# Reading a nanobody interface on a stress responsive A/B barrel protein, one mutation at a time

The target is a Stress responsive A/B Barrel Domain protein from Planctomycetota, and the binder is a nanobody, with each chain numbered sequentially from its first residue.

Target sequence: MAVEHIVWVKFNDGVSEEKKAELVDGLKGLESKVPGIERFTIGKNFTDRAKGFGLGFVVTLESKEALKVYAEHPEHVKVAVELKANAELMAMDYEF

Starting nanobody: EVQLVESGGGLVQAGGSLRLSCVASGITVSTALLAWYRQPPGNERDWVATILKENLFYADSVKGRFTVSRDNAKNTLYLQMNSLEPEDTATYYCWDVNNDIWGQGTLVTVSS

Predicted structure:
């Protein structure tokens, strides 16, 4: 069964626009670097129901095993650590 | 409760070496996602290195000079810093990424 990995991002106060762009570019780069990603989308929130979370991304993975590979992949870990250092994150995973 | 305590900082001449320690409690360093960050005086924290299990990652500015290791028996993370440069002057922190716990930091001053 495929997996949707959904992440909501709220950048911390004081994070520069340059740092935010760097992190977004790093996230976009994962699609070509990490095996098992079927689709990657990322975008700014444009409604008022996200409780202050301004950025979201969805990673479609081919399986739960692919999610584990993604989570521990060197390229993902590099971006994820820096993202978590600069933002509050929420994540949800479901099979379909 | 998770706690991280850094030590090993000090004053060292350019070209010298130091080993920083981060003693952990409430987590197991062999499986935790841990990182070293540094904060130069008057600047933001910069990423230095990350360790997850067997995976080690380094910032380009420290690659080849800094090495992360662990002592599982002492539940301790190390940062070995060689060929130190004045630009390495900073307070160094260890961070338990998933629990969002930082140590108090240890100051490293590299003089010319």
């Amino acid at each position: 069964m495929a997996v949707e990995h959904i992440v909501w991002v709220k950048f911390n106060d004081g994070v520069s626009e340059e740092k935010k762009a760097e992190l977004v570019d790093g996230l976009k780069g994962l699609e070509s670097k990490v095996p098992g990603i079927e689709r990657f989308t990322i975008g700014k929130n444009f409604t008022d129901r996200a409780k202050g979370f301004g950025l979201g991304f969805v990673v479609t993975l081919e399986s739960k095993e692919a999610l584990k590979v993604y989570a521990e992949h060197p390229e993902h870990v590099k971006v994820a650590v820096e993202l978590k250092a600069n933002a509050e994150l929420m994540a949800m995973d479901y099979e379909f | 409760e998770v706690q991280l305590v850094e030590s090993g900082g000090g004053l060292v001449q350019a070209g010298g070496s130091l080993r920083l320690s981060c003693v952990a409690s409430g987590i197991t360093v062999s499986t935790a996602l841990l990182a070293w960050y540094r904060q130069p005086p008057g600047n933001e924290r910069d990423w230095v290195a990350t360790i997850l299990k067997e995976n080690l990652f380094y910032a380009d500015s420290v690659k080849g000079r800094f090495t992360v290791s662990r002592d599982n028996a002492k539940n301790t993370l190390y940062l070995q810093m060689n060929s130190l440069e004045p630009e390495d002057t900073a307070t160094y922190y260890c961070w338990d990424v998933n629990n969002d716990i930082w140590g108090q930091g240890t100051l490293v001053t590299v003089s010319s």

Every structure and every binding outcome described here is computed, and none has been measured at the bench.

## CDR2 and its neighbours

With L52→V + N98→G, the binder may well bind the target less avidly, so the starting design stays the current lead. In the lead, L52 in CDR2 lies against the target's E72, and N98 in CDR3 only grazes the target's K84. The variant's interface can't be placed with confidence, so its new contacts are unknown. Both replacements are smaller, and lost contact surface is a possible reason.

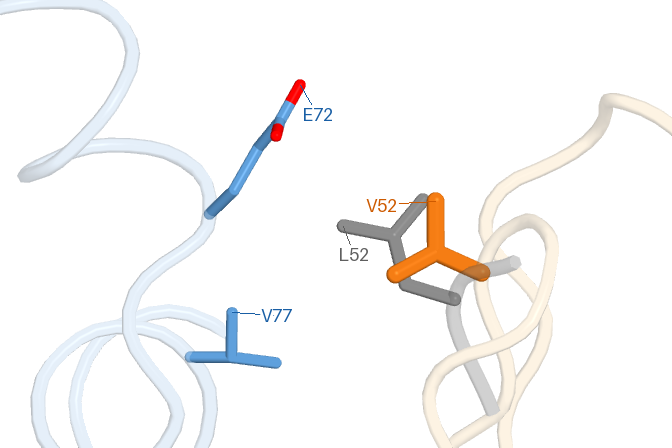
L52→V in close-up, with the old side chain in gray, the new one in orange and the target's E72 and V77 in blue. The close-ups each come from a single predicted structure, whose polar contacts are dashed; a bond that most other predictions lack is treated as absent in the text.

For the T50→M + F57→E variant, binding to the target probably deteriorates, and neither mutation is kept. Both positions are in CDR2. T50 makes light contact with the target's V77 and V81, while F57 covers P74, V77 and K78. The model is unsure how the variant sits. Glutamate gives up the aromatic ring, yet its negative charge is no obvious mismatch for the target's K78, so the contacts don't settle the cause.

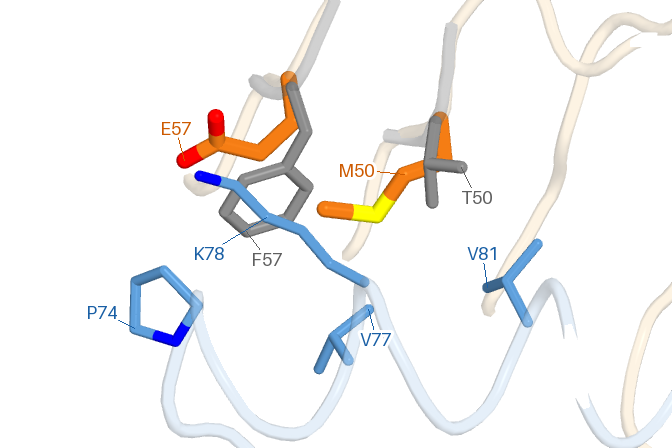
F57→E and T50→M in close-up, with the target's P74, V77, K78 and V81.

For binding to the target, L33→E + K53→G is predicted to be harmful, and the lead stands. L33 in CDR1 rests on the target's V81, and K53 in CDR2 forms a salt bridge with the target's E72. Glycine has no side chain to make that bridge, and glutamate sets a charge where a greasy side chain met a valine. Either loss could contribute, though the variant has no reliable modelled interface to check.

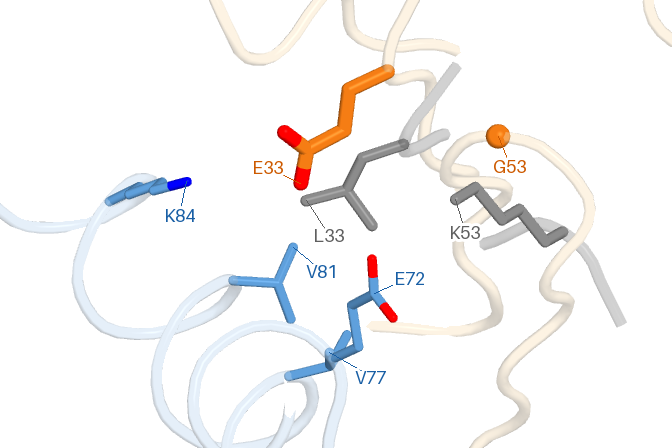
L33→E and K53→G in close-up, with the target's E72, V77, V81 and K84.

Per the model, T50→Y + N55→H + F57→V probably impairs recognition of the target, and the lead is unchanged. All three positions are in CDR2. In the lead, T50 and N55 make only glancing contact, T50 with the target's V77 and V81, N55 with its E72 and P74. F57 does more, covering P74, V77 and K78. With no dependable placement for the new side chains, the contacts can't say which mutation matters.

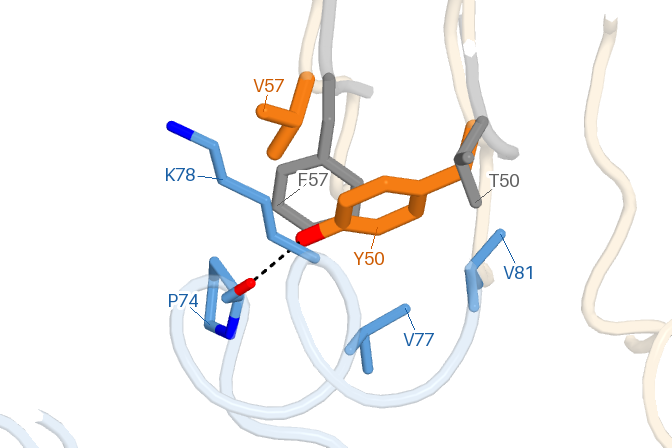
T50→Y and F57→V in close-up, with the target's P74, V77, K78 and V81.

## Where CDR2 meets CDR3

With T50→L + L52→I + W95→L, the binder may well bind the target less avidly, and none of the three is carried forward. The CDR2 residues T50 and L52 touch the target's V77 and V81 (lightly) and E72, respectively. W95, in CDR3, spreads over the target's V81, K84 and A85. Leucine is greasy but has no aromatic ring, which may cost some of that coverage. The new interface isn't resolved well enough to confirm it.

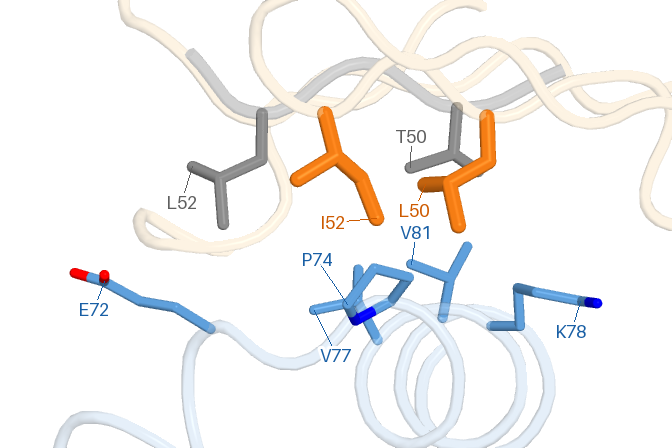
T50→L and L52→I in close-up, with the target's E72, P74, V77, K78 and V81.

For the K53→Q + V97→M variant, binding to the target probably deteriorates, so the starting design remains the lead. K53 in CDR2 bridges to the target's E72, and V97 in CDR3 sits against the target's V81 and K84. Glutamine is neutral and can't form a salt bridge, which is one plausible cost. The effect of the longer methionine stays open, because the modelled pose is uncertain.

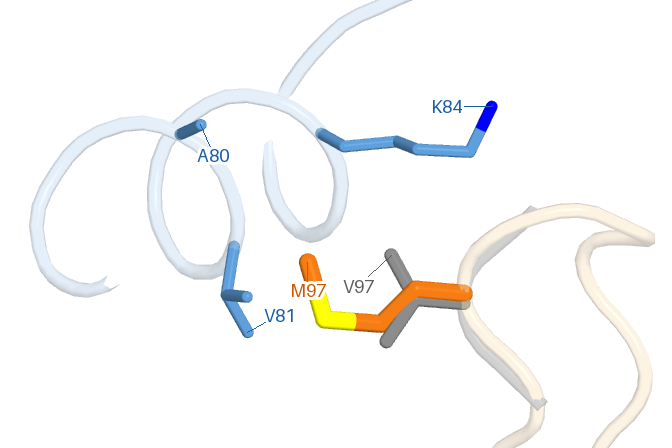
V97→M in close-up, laid onto the earlier design's pose, with the target's A80, V81 and K84.

For binding to the target, N55→Y + W95→F + D100→R is predicted to be highly beneficial, and all three mutations enter the current lead. In CDR3, D100 has no lasting contact beforehand. R100 hydrogen-bonds to the target's N12 and to the backbone of its K84 and A87, and also lies along its E88, where a positive charge plausibly suits the acid. F95 keeps K84 and A85 but gives up V81. Y55, in CDR2, finds no lasting contact. Elsewhere, the binder's N98 gains a hydrogen bond to the target's K84, and its W102 now meets A85. The three mutations arrive together, so the gain can't be assigned to one.

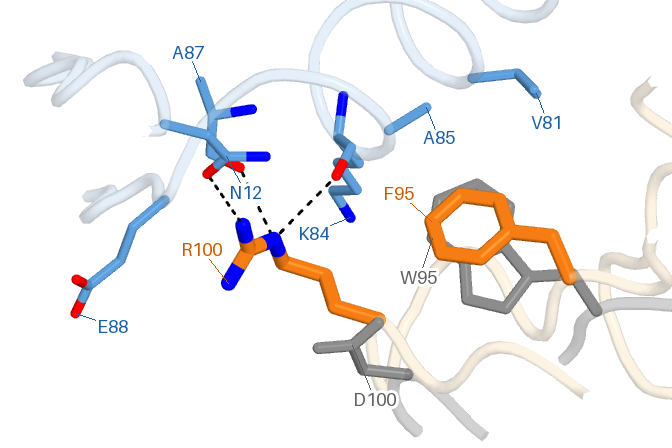
W95→F and D100→R in close-up, with the target's N12, V81, K84, A85, A87 and E88.

## CDR1 position 33 and CDR3 position 95

Per the model, L33→R + F95→W + V97→N probably impairs recognition of the target severely, and the lead holds. L33 and V97 both touch the target's V81, with V97 also reaching K84, while F95 covers K84 and A85. Arginine and asparagine put charge and polarity where two greasy side chains met that valine, a likely mismatch. The variant's own contacts can't be read with confidence.

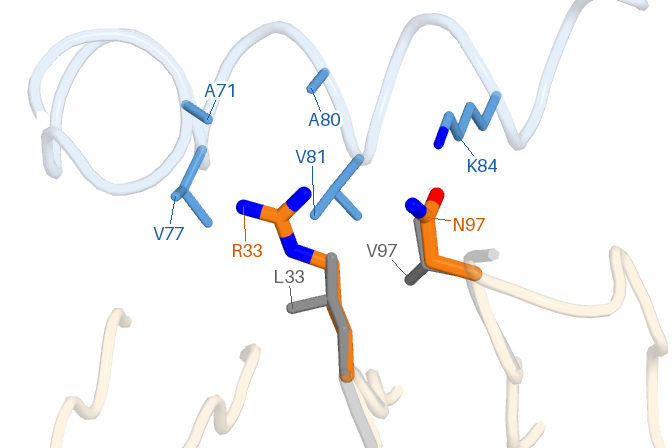
L33→R and V97→N in close-up, laid onto the earlier design's pose, with the target's A71, V77, A80, V81 and K84.

With L33→P + A35→L + F95→Y, the binder may well bind the target far less avidly, and nothing is carried forward. L33 and A35 are CDR1 residues facing the target's V81, A35 only lightly. F95 in CDR3 covers the target's K84 and A85. Proline restricts the backbone, which may disturb the loop, but no trustworthy pose shows whether it does.

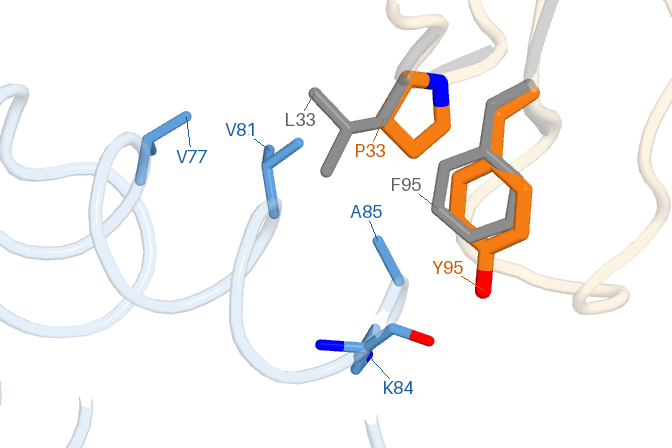
F95→Y and L33→P in close-up, laid onto the earlier design's pose, with the target's V77, V81, K84 and A85.

For the F57→Y + F95→W variant, binding to the target probably deteriorates sharply, and both phenylalanines stay. Here the interface is resolved. Y57 in CDR2 keeps the target's P74 and V77 but loses K78. W95 in CDR3 keeps K84 and A85 and adds V81. Meanwhile the binder's R100 no longer lies along E88, and its W102 leaves A85. Tryptophan is bulkier than phenylalanine and may crowd its neighbours, though the pairing leaves that unproven.

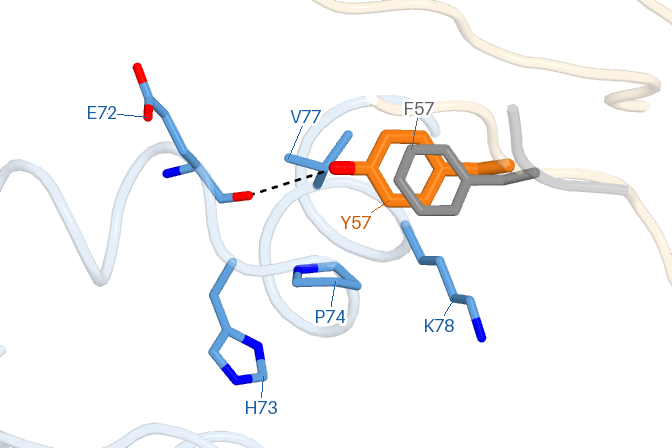
F57→Y in close-up, with the target's E72, H73, P74, V77 and K78.

For binding to the target, L33→I + N98→H is predicted to be harmful, and the lead is retained. I33 in CDR1 loses the steady contact that L33 has with the target's V81. H98 in CDR3 only brushes K84, where N98 makes a hydrogen bond. The binder's framework residue Y37 also withdraws from the target's E82. The lost hydrogen bond and the lost greasy contact both fit the result, and nothing here separates them.

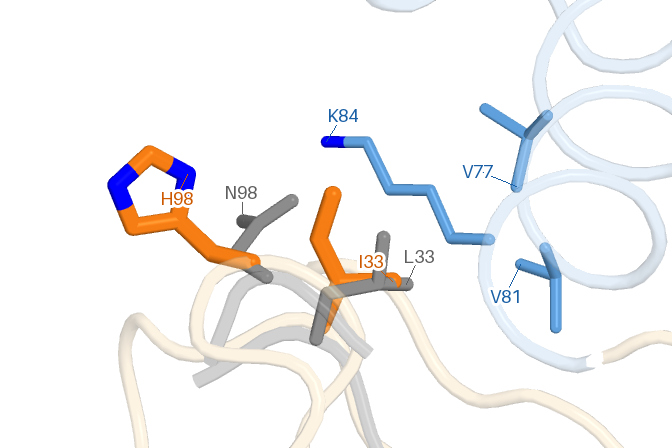
L33→I and N98→H in close-up, with the target's V77, V81 and K84.

## CDR1 against the target's helix

Per the model, L33→F + V97→A probably enhances recognition of the target, and both mutations join the current lead. F33 in CDR1 reaches the target's V77, A80, V81 and K84, where L33 met only V81. A97 in CDR3 is smaller and keeps just a light touch on V81 and K84. The binder's F95 gains V81, while its Y37 loses it. The larger aromatic ring plausibly covers more of this greasy patch, but V97→A comes with it and may share the credit.

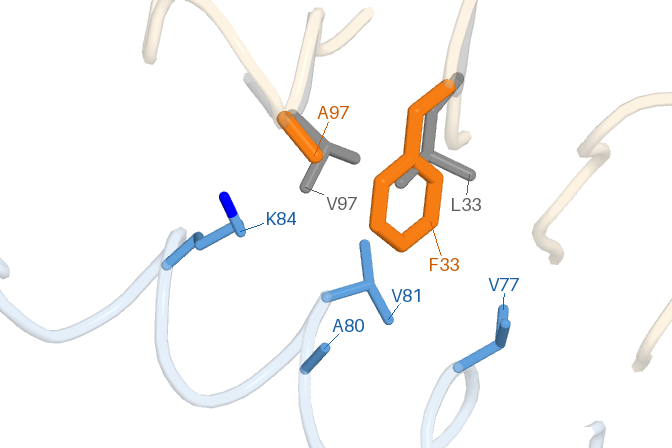
L33→F and V97→A in close-up, with the target's V77, A80, V81 and K84.

With Y55→N + F95→W + R100→K, the binder may well bind the target far less avidly, so the lead keeps Y55, F95 and R100. In CDR2, N55 gains a hydrogen bond to the backbone of the target's E72. In CDR3, W95 loses V81, and K100 keeps its hydrogen bonds to the backbone of K84 and A87 but loses N12 and E88. Arginine can form more hydrogen bonds than lysine, which may explain part of the drop.

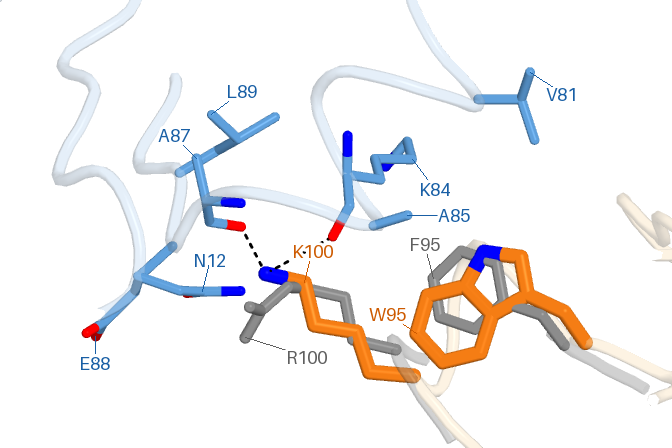
R100→K and F95→W in close-up, with the target's N12, V81, K84, A85, A87, E88 and L89.

For the K53→F + F95→Y variant, binding to the target probably deteriorates markedly, and neither mutation is adopted. K53 in CDR2 bridges to the target's E72, although the target's like-charged K68 is close by. F95 in CDR3 covers V81, K84 and A85. Phenylalanine can't replace the salt bridge, and tyrosine adds a polar hydroxyl to a largely greasy contact. Both are possible causes, as the model offers no firm pose.

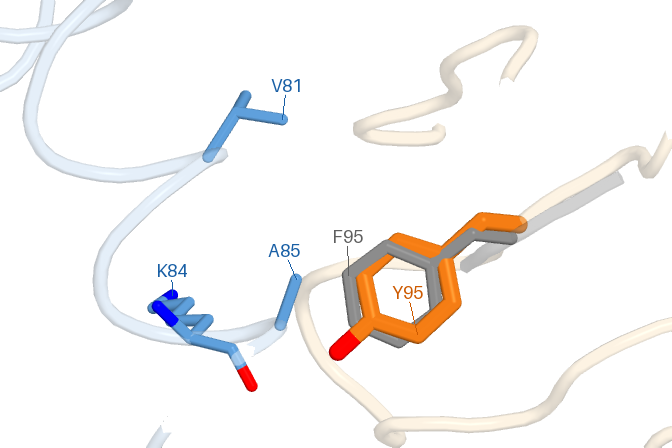
F95→Y in close-up, with the target's V81, K84 and A85.

For binding to the target, F33→V + A35→R is predicted to be very harmful, and the lead is untouched. Both positions are in CDR1. F33 spans the target's V77, A80, V81 and K84, and A35 lightly touches V81. Valine is smaller and has no ring, while arginine brings bulk and charge towards a greasy residue. Either could hurt, and the uncertain placement doesn't tell them apart.

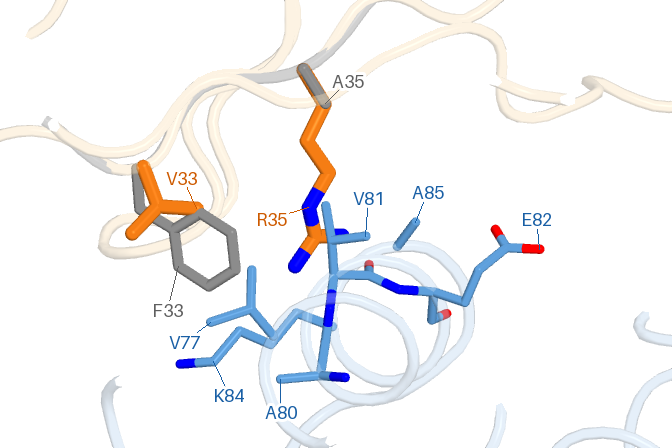
F33→V and A35→R in close-up, laid onto the earlier design's pose, with the target's V77, A80, V81, E82, K84 and A85.

Per the model, L52→I + F95→Y + A97→G probably impairs recognition of the target severely, and the lead remains. L52 in CDR2 now rests on the target's V77, F95 in CDR3 covers V81, K84 and A85, and A97 lightly meets V81 and K84. The added hydroxyl at position 95 may again suit this surface poorly, but the new contacts are unresolved and three changes are mixed.

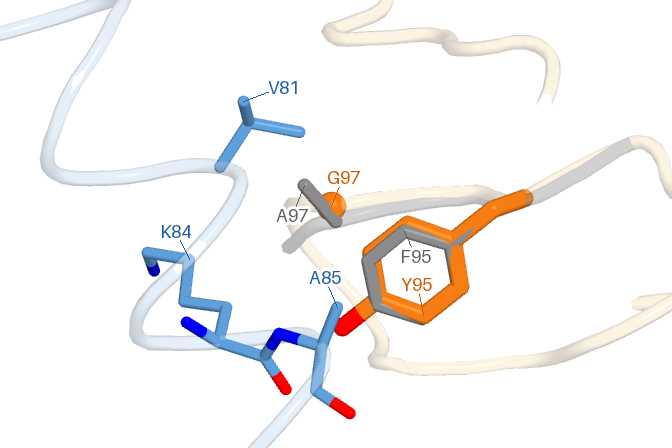
F95→Y and A97→G in close-up, laid onto the earlier design's pose, with the target's V81, K84 and A85.

## From the helix back to CDR2

With F33→L + Y55→N + R100→D, the binder may well bind the target less avidly, and the lead keeps all three of its residues. L33 retreats to the target's V81 alone, and N55 has no lasting contact. D100 merely grazes K84, losing N12, E88 and the backbone hydrogen bonds to K84 and A87. The binder's Y37 regains V81, and the backbone of its A97 hydrogen-bonds to K84. Aspartate can't recreate arginine's positive charge beside E88, a likely part of the cost.

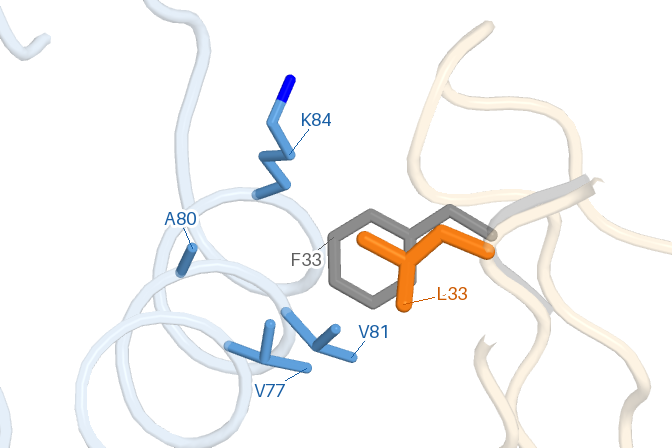
F33→L in close-up, with the target's V77, A80, V81 and K84.

For the L52→K + F57→D variant, binding to the target probably improves, and both CDR2 mutations enter the lead. K52 still rests on the target's V77, as its long carbon chain allows. D57 gives up P74 and V77 and only skims K78, whose opposite charge may suit it. The binder's Y55 now covers V77, and its framework E44 hydrogen-bonds to the target's S16. K53 loses its salt bridge with E72, so the improvement comes despite that loss. Which mutation drives it isn't isolated.

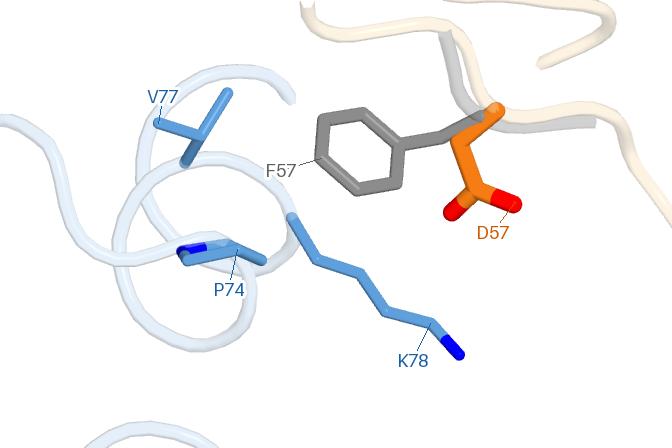
F57→D in close-up, with the target's P74, V77 and K78.

This last lead is the best design overall, predicted to bind far better than the starting nanobody. It carries L33→F, L52→K, N55→Y, F57→D, W95→F, V97→A and D100→R.

Best design: EVQLVESGGGLVQAGGSLRLSCVASGITVSTAFLAWYRQPPGNERDWVATIKKEYLDYADSVKGRFTVSRDNAKNTLYLQMNSLEPEDTATYYCFDANNRIWGQGTLVTVSS

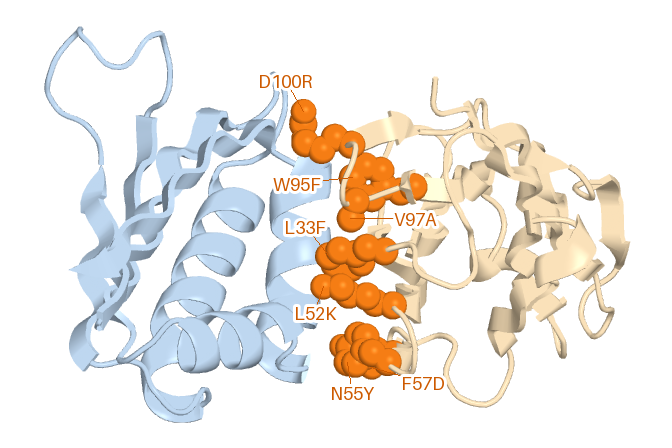
The whole final complex, with the target in pale blue, the binder in pale orange and the side chains that differ from the start as orange spheres.

## What this target wants from a binder

The predictions favor a large aromatic side chain at binder position 33, set against the target's V77, A80, V81 and K84. Phenylalanine is in the best design, and leucine, isoleucine, valine, proline and charged residues all appear in weaker variants. Companion mutations blur each comparison, but together they advise against charge or lost bulk here.

At position 95, phenylalanine against K84 and A85 looks best. Once it is in place, every variant with tryptophan or tyrosine there is predicted to be far worse, though never with that change alone. Position 100 favors arginine, which reaches N12, E88 and the backbone of K84 and A87. Lysine keeps only part of that network, and aspartate loses most of it.

CDR2 calls for more caution. Tyrosine at 55 can cover P74 and V77, and lysine at 52 can rest on V77. At 57, aspartate succeeds alongside K52, while glutamate and valine fail in other settings, so no simple rule holds. Replacing K53 never helps in these variants, yet the best design lacks its salt bridge with E72, so the value of that bridge is unsettled.

A small residue, alanine, is acceptable at 97. The framework matters too: Y37 and W47 both meet E82, and are worth preserving.